# Reshaping a nanobody against YgaV

The target is the putative HTH-type transcriptional regulator YgaV from Ferrimicrobium: MENLEELRKEYELLVSVMCKALNEPKRLLILTLLGERPHTVSDLVEEIGSPQANISQHLAILRDRGLVKATREGTSVTYSLSHQQILTVIATLREVMHDEVGHKQRLFATYVDPTPDTEAS

The starting nanobody, numbered sequentially like the target: QVQLQESGGGLVQPGGSLRLSCAASGFKLHIFSMSWVRQAPGEGREWVSSINLWLGLQYYDDSVKGRFTIARDNVKNTLYLLMDSLKSDDTAVYYCTTRFVGQPPWEPPGVWGQGTQVTVSS

Computed backbone of the complex, before any changes:
Amino acid sequence: MENLEELRKEYELLVSVMCKALNEPKRLLILTLLGERPHTVSDLVEEIGSPQANISQHLAILRDRGLVKATREGTSVTYSLSHQQILTVIATLREVMHDEVGHKQRLFATYVDPTPDTEAS
Amino acid sequence: QVQLQESGGGLVQPGGSLRLSCAASGFKLHIFSMSWVRQAPGEGREWVSSINLWLGLQYYDDSVKGRFTIARDNVKNTLYLLMDSLKSDDTAVYYCTTRFVGQPPWEPPGVWGQGTQVTVSS
């Protein structure tokens, strides 16, 4: 089907541009910090505790994929989110993850720590 | 969905203390930060303090730094503002607000409570 083939091509682009940008905890942290306020590279180094070269590499990845933008003001470069909605995506992923973890914990609690008579159904 | 209700305001003498509470109905990961904003009669709204729920960071306006403490009780889903060394200039209606993850930090807060009156008078 032409519609399915078009969707598959769109997902290839989505994966290569967006999903791969999000497959790094440090980049998720950078996006979260930028959602709070704009930051310089030095600000991010201080907050995250990683070397400047590493932070700059992650910012370049995010910038090249259109998730952050750099704004020059005098001698300073400040980064901000291009799309605040990226944090909504992260929040939804966290909700899904927490629901799955909570489900497994309830199953383990029922199996491992029941009352002595829980085998009655 | 999220509803906010402030309490704990009242009349207090200068140098006194108050604890404001903001009860939030419903826990949501989409709430990015919560803030206290105040408004004195005939004046605009003034940001007081914020806490980022994702980052765990607290922020204060310079006029209240060292006197006010923002805190969250995760068990009760309640935001607090502990106010010490109160001054007459602190007299205002205090509002609790939220910012969702999709809102840029320069936009007005999305959800507001009804406010609680704080009056500092001798």
């Amino acid at each position: 089907m032409e519609n399915l083939e078009e969707l598959r091509k769109e997902y290839e682009l989505l994966v290569s541009v967006m999903c791969k940008a999000l497959n790094e905890p440090k980049r998720l942290l950078i996006l979260t910090l930028l959602g709070e306020r704009p930051h310089t590279v030095s600000d991010l180094v201080e907050e995250i505790g990683s070397p400047q070269a590493n932070i700059s590499q992650h910012l370049a990845i995010l910038r090249d994929r259109g998730l952050v933008k750099a704004t020059r003001e005098g001698t300073s470069v400040t980064y901000s989110l291009s799309h605040q909605q990226i944090l909504t995506v992260i929040a939804t992923l966290r909700e899904v993850m927490h629901d799955e973890v909570g489900h497994k914990q309830r199953l383990f609690a029922t199996y491992v720590d029941p009352t002595p008579d829980t085998e009655a159904s | 969905q999220v509803q906010l209700q402030e309490s704990g305001g009242g009349l207090v003498q200068p140098g006194g203390s108050l604890r404001l509470s903001c009860a939030a109905s419903g826990f949501k990961l989409h709430i990015f930060s919560m803030s206290w904003v105040r408004q004195a009669p005939g004046e605009g709204r003034e940001w007081v303090s914020s806490i980022n729920l994702w980052l765990g960071l607290q922020y204060y306006d310079d006029s209240v730094k060292g006197r006010f403490t923002i805190a969250r009780d995760n068990v009760k889903n309640t935001l607090y503002l502990l106010m010490d060394s109160l001054k007459s200039d602190d007299t205002a209606v205090y509002y609790c607000t939220t910012r969702f993850v999709g809102q840029p930090p320069w936009e007005p807060p999305g959800v507001w409570g009804q406010g609680t009156q704080v009056t500092v008078s001798s």

All structures and binding effects here are model predictions, and experiments might show something different.

## The three binding loops

Problem: The binder's Lys28, in CDR1, has no steady target contact, and its Gly102, in CDR3, grazes target Gln84 and Thr88. Would K28N/G102D outcompete the starting design?

Solution: Yes, it is predicted to, and it becomes the parent, the best design so far, on which trials build. Asn28 brushes target Glu95, while Asp102 grazes the same residues as glycine. Such faint contacts do not explain the gain, and neither swap can take sole credit.

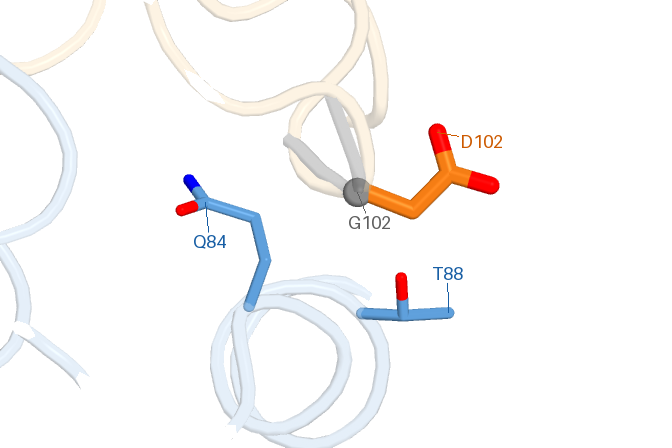
G102D near target Gln84 and Thr88, with the old residue gray, the new one orange and the target's residues blue. Dashes in these pictures mark polar contacts in a single prediction; the text counts only contacts that most of the models share.

Problem: The binder's Asn52, in CDR2, rests against target Glu36 and hydrogen-bonds to it. Is N52H predicted to strengthen or weaken binding?

Solution: It is predicted to weaken it greatly, leaving no reliable binding pose. The bulkier ring probably cannot fit where the small amide meets the glutamate.

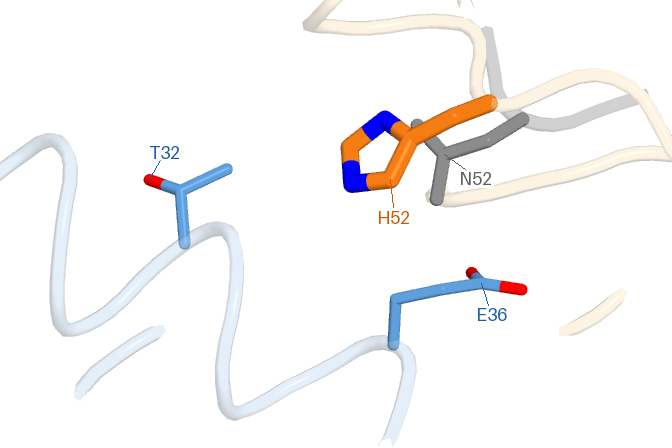
N52H near target Thr32 and Glu36.

Problem: In CDR1, binder His30 lies against target Ala91 and hydrogen-bonds to Glu95. Does H30L impair binding?

Solution: Yes, modelled binding is impaired. Leu30 only skims target Thr88 and Ala91. Its side chain cannot form hydrogen bonds, which may explain the loss.

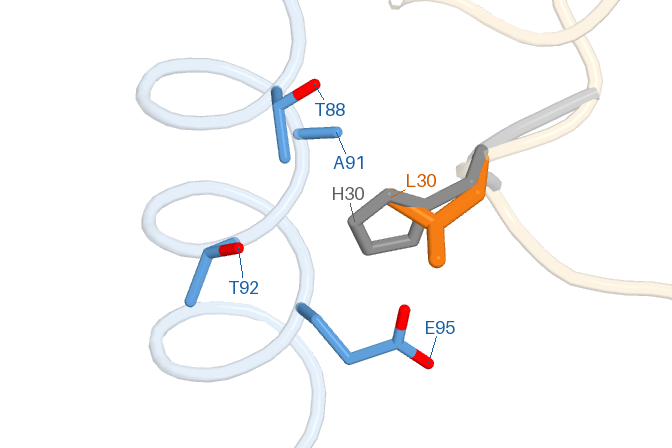
H30L near target Thr88, Ala91, Thr92 and Glu95.

Problem: Binder Leu29, in CDR1, contacts target Arg94 and Glu95. Binder Trp54, in CDR2, covers target Thr32, Ile90, Ala91 and Arg94. Should L29E/W54E bind worse than the parent?

Solution: Yes, far worse in the prediction, with no dependable pose. Burying a charge on the largely nonpolar patch beneath the tryptophan is probably costly, though this trial does not separate the swaps.

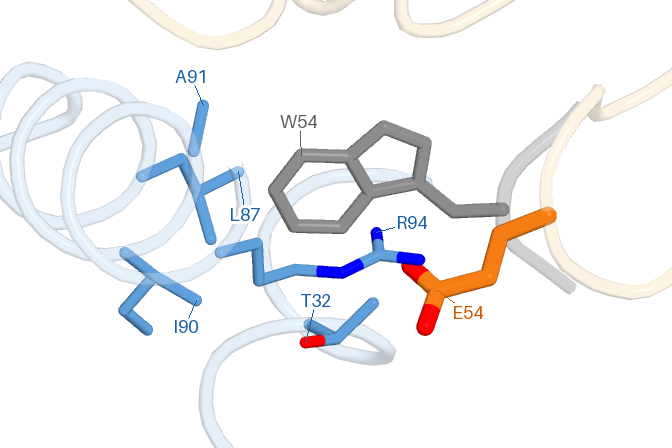
W54E laid onto the parent's pose, near target Thr32, Ile90, Ala91 and Arg94.

Problem: Binder His30 meets target Ala91 and Glu95. In CDR3, Val101 sits against target Leu87 and Thr88, and its backbone hydrogen-bonds to Gln84. Before we order H30G/V101L, does it hurt binding?

Solution: Yes, predicted binding suffers. Gly30 makes no steady contact, and Leu101 keeps target Gln84 and Leu87 but loses Thr88. Binder Leu29 also lets go of target Arg94 and Glu95, suggesting a loosened CDR1, although either swap could contribute.

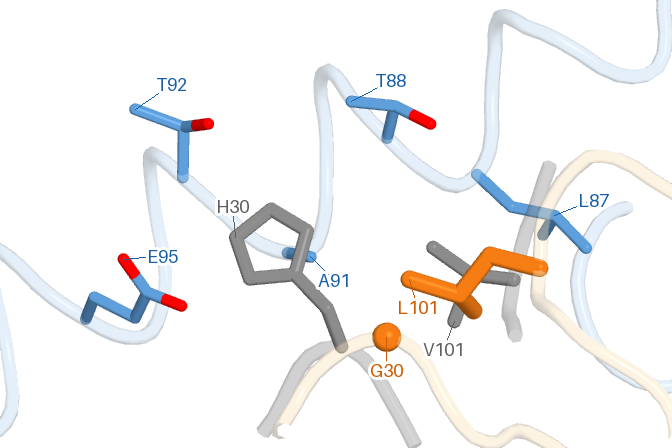
H30G/V101L near target Leu87, Thr88, Ala91 and Glu95.

## CDR2 and its neighbors around target Thr32 and Glu36

Problem: Binder Trp54 spans target Thr32, Ile90, Ala91 and Arg94. Would W54R outcompete the parent?

Solution: No, it is expected to lose badly, and no convincing pose emerges. Arginine probably suits the nonpolar surface poorly, and it would bring a positive charge near target Arg94.

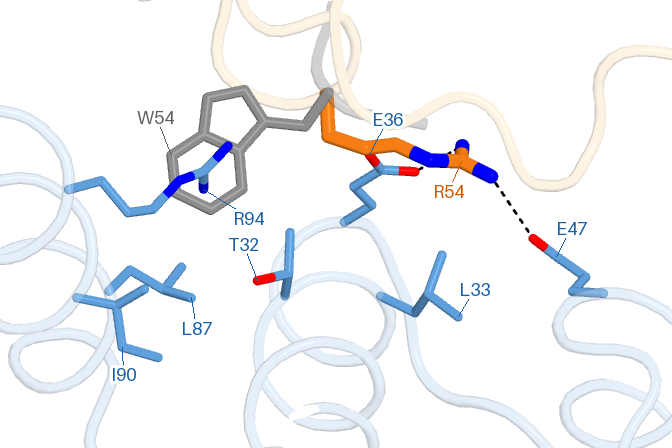
W54R with target Thr32, Glu36, Ile90 and Arg94.

Problem: In CDR2, Leu55 nestles against target Thr32, Leu33 and Glu36, while Leu57 just reaches target Glu47. Is L55D/L57I predicted to strengthen or weaken binding?

Solution: It is predicted to weaken it sharply, and the pose becomes uncertain. An aspartate beside target Leu33 and acidic Glu36 seems the likelier cause, but neither swap is tested alone.

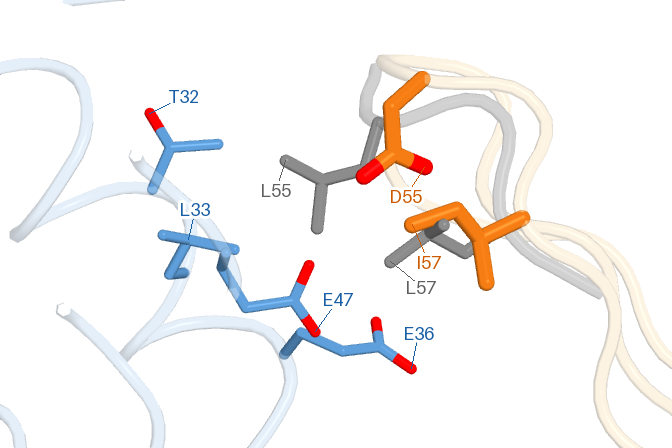
L55D/L57I laid onto the parent's pose, near target Thr32, Leu33, Glu36 and Glu47.

Problem: Binder Asn52 hydrogen-bonds to target Glu36. Arg99, in CDR3, forms a salt bridge with that glutamate and a hydrogen bond to target Gly35's backbone. Does N52A/R99S impair binding?

Solution: Yes, computed binding is severely impaired, without a trustworthy pose. Removing both partners probably leaves the glutamate's charge poorly accommodated, though each swap's share is unknown.

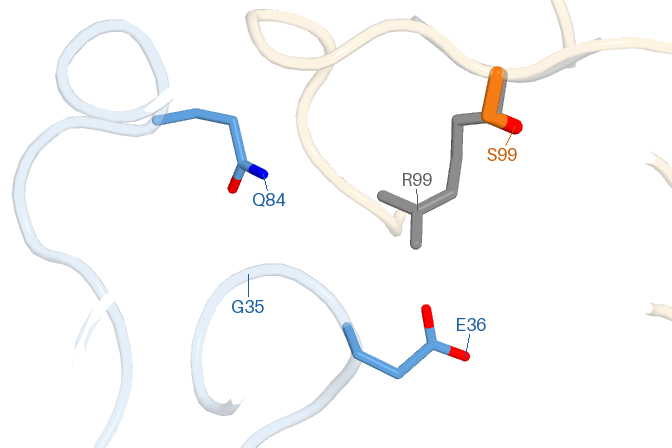
R99S laid onto the parent's pose, near target Gly35, Glu36 and Gln84.

Problem: Binder Asn52 engages target Glu36, and Pro104, in CDR3, leans on target Gln84. As we decide what to keep, should N52Y/P104N bind worse than the parent?

Solution: Yes, it is expected to bind far worse and cannot be placed reliably. Tyrosine may crowd position 52, as histidine seems to, but losing the rigid proline could also matter.

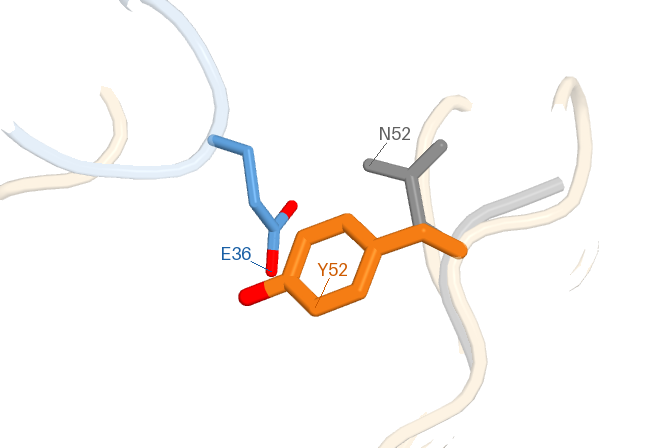
N52Y laid onto the parent's pose, near target Glu36.

## Along the target helix from Gln84 to Glu95, and nearby

Problem: Binder Asp102 lightly touches target Gln84 and Thr88. Before D102S goes on the order sheet, does it hurt binding?

Solution: No, it is predicted to help, and this variant becomes the parent. Ser102 touches the same residues just as lightly, so contacts offer no explanation. Perhaps a small neutral group is easier to accommodate here than a charge.

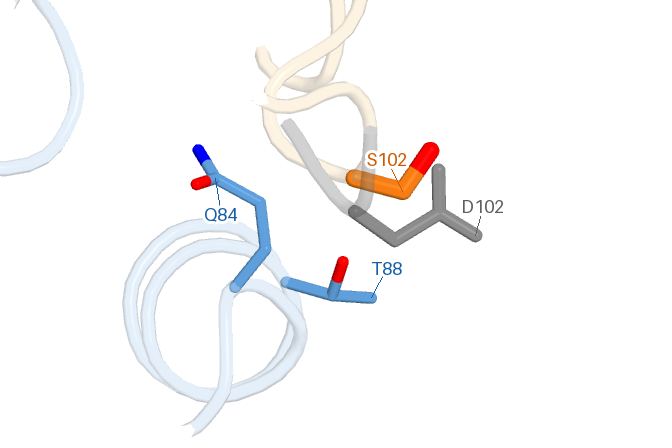
D102S near target Gln84 and Thr88.

Problem: Binder Leu29 now lies along target Arg94, Glu95 and His98. Would L29S outcompete the parent?

Solution: Plausibly not; the predictions are evenly matched, and leucine stays. Ser29 only brushes target Ala91 and Glu95, while binder Arg99 gains a hydrogen bond to target Glu36's backbone. The leucine's packing appears dispensable.

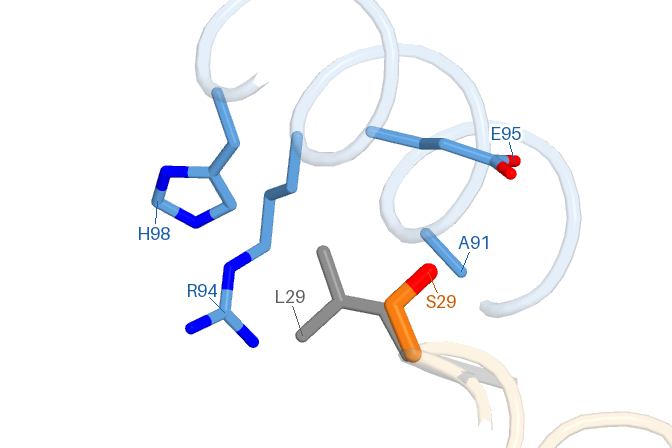
L29S near target Ala91, Arg94, Glu95 and His98.

Problem: Binder Trp54 rests on target Thr32, Ile90, Ala91 and Arg94. Is W54L predicted to strengthen or weaken binding?

Solution: It is predicted to weaken it greatly, with no settled pose. Being hydrophobic is apparently not enough, and leucine is probably too small to span the patch.

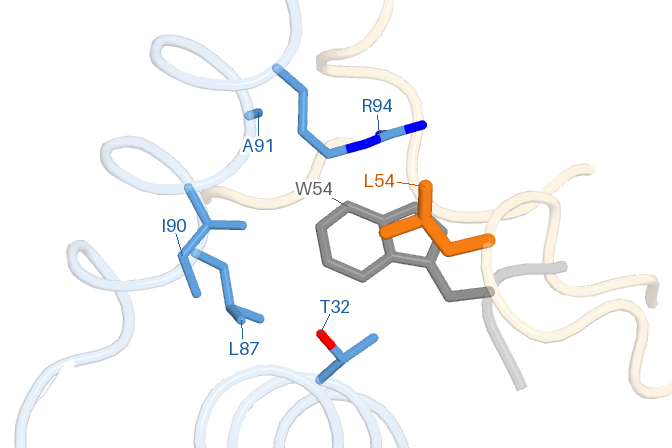
W54L near target Thr32, Ile90, Ala91 and Arg94.

Problem: In this parent, binder Arg99 hydrogen-bonds to the backbone of target Gly35. Does R99K impair binding?

Solution: No, modelled binding is left intact, though the swap is not carried forward. Lys99 has no persistent target contact, so that hydrogen bond seems unnecessary. Keeping a positive charge near target Glu36 may suffice.

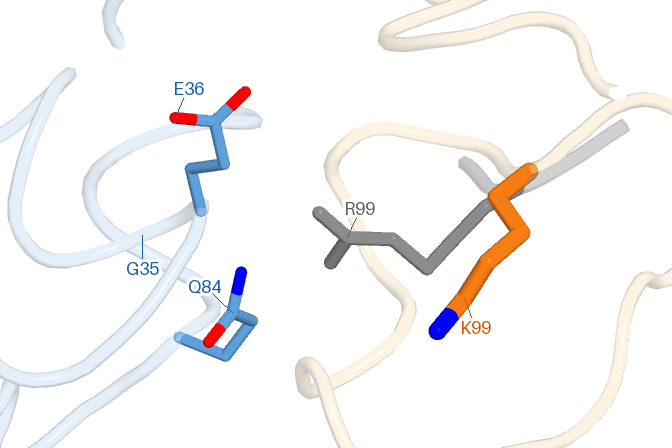
R99K near target Gly35, Glu36 and Gln84.

Problem: Binder His30 touches target Ala91 and hydrogen-bonds to Glu95. Should H30Y bind worse than the parent?

Solution: No, it is predicted to bind about equally, and histidine stays. Tyr30 contacts target Thr88, Ala91, Thr92 and Glu95, hydrogen-bonding to the last two. Binder Trp54 gains target Leu87, while binder Leu55 loses target Glu36. Histidine and tyrosine both bond to Glu95, unlike leucine and glycine, which may matter more than extra packing.

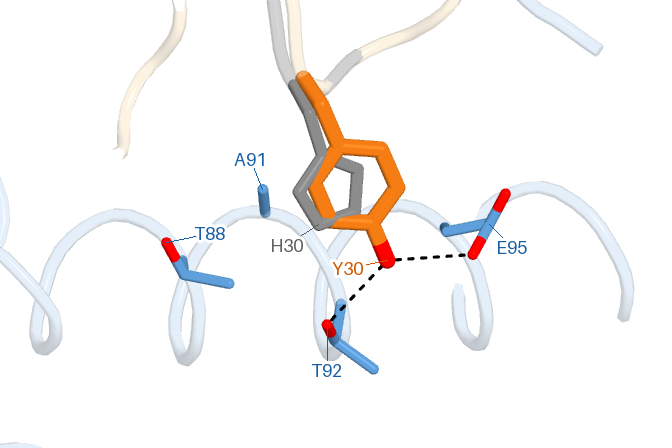
H30Y near target Thr88, Ala91, Thr92 and Glu95.

Problem: Binder Trp54 bridges target Thr32 and the helix bearing Ile90, Ala91 and Arg94. Before we order W54Y, does it hurt binding?

Solution: Yes, predicted binding suffers. Tyr54 retains target Thr32 and Arg94 but loses Ile90 and Ala91, although binder Val101 picks up Ala91. A single aromatic ring seems to replace only part of tryptophan's broad face.

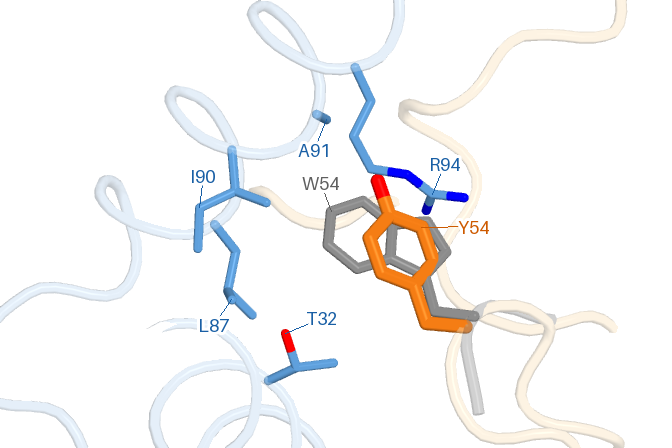
W54Y near target Thr32, Ile90, Ala91 and Arg94.

## From target Glu47 across to Leu87

Problem: Binder Leu57 makes only glancing contact with target Glu47. Would L57K outcompete the parent?

Solution: Yes, it is predicted to, and it becomes the parent. Lys57 forms a salt bridge with target Glu47. A long, positive side chain probably suits this acidic spot better than a nonpolar one.

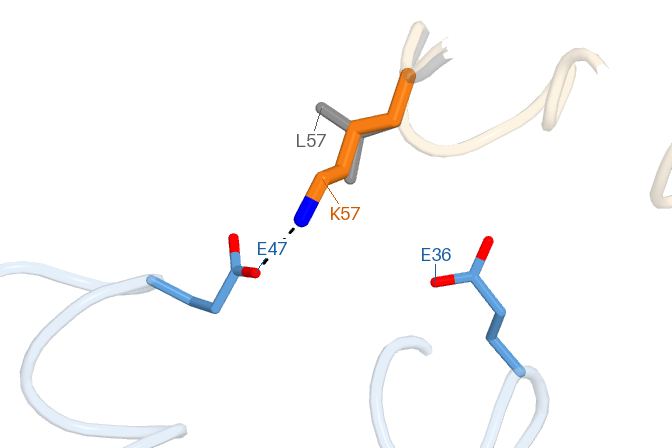
L57K near target Glu36 and Glu47.

Problem: Binder Phe32, in CDR1, presses against target Thr32, Gly35, Glu36 and Leu87, while binder Ser102 grazes target Gln84 and Thr88. Is F32S/S102T predicted to strengthen or weaken binding?

Solution: It is predicted to weaken it greatly. Ser32 has no lasting contact, and Thr102 grazes the same residues as before. Binder Gln103 and Pro104 lose target Gln84, though binder His30 and Trp54 gain target Thr88 and Leu87, respectively. A gap left by the ring is the likelier cause, but the swaps are not separated.

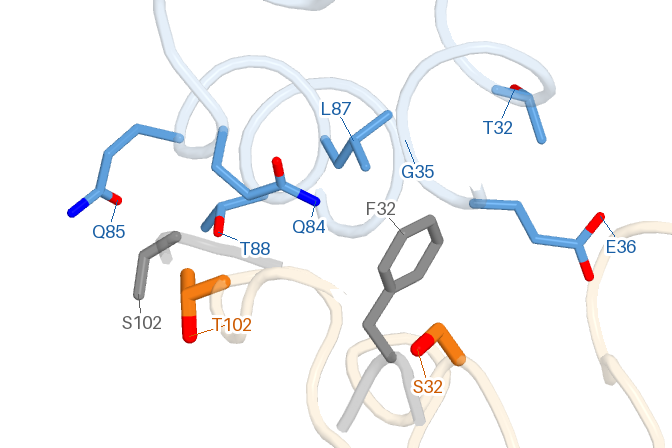
F32S/S102T near target Thr32, Gly35, Glu36, Gln84, Leu87 and Thr88.

## The whole interface

The best design carries K28N/L57K/G102S and is predicted to bind far better than the start, with a confidently modelled interface: QVQLQESGGGLVQPGGSLRLSCAASGFNLHIFSMSWVRQAPGEGREWVSSINLWLGKQYYDDSVKGRFTIARDNVKNTLYLLMDSLKSDDTAVYYCTTRFVSQPPWEPPGVWGQGTQVTVSS

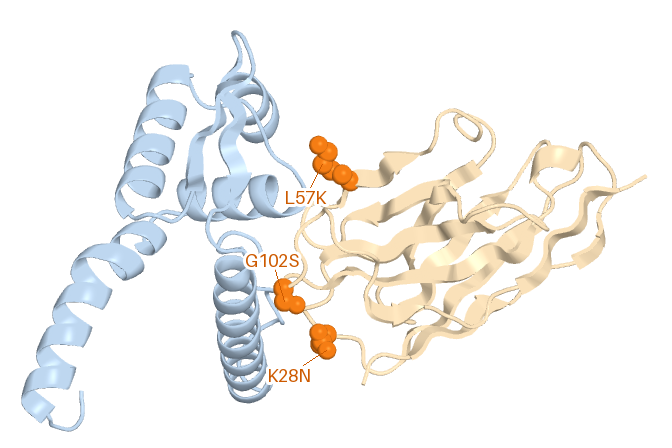
The final complex, with the target pale blue, the binder pale orange and side chains that differ from the start as orange spheres.

The predictions favor a hydrophobic center against target Thr32, Leu33, Leu87, Ile90 and Ala91. On the binder, that means tryptophan at 54 and, judging from paired swaps, probably Phe32 and Leu55.

Around this center, they favor matched polar partners: compact Asn52 for target Glu36, Lys57 for target Glu47, and histidine or tyrosine at 30 for target Glu95. In the final model, binder Tyr59 and Pro105 also meet target Glu36, while binder Val101, Gln103 and Pro104 hold target Gln84. Serine is preferred to aspartate at binder position 102, while 29 tolerates serine and 99 tolerates lysine.

The predictions argue against shrinking or charging the hydrophobic center, enlarging position 52, or removing the hydrogen-bonding side chain at 30.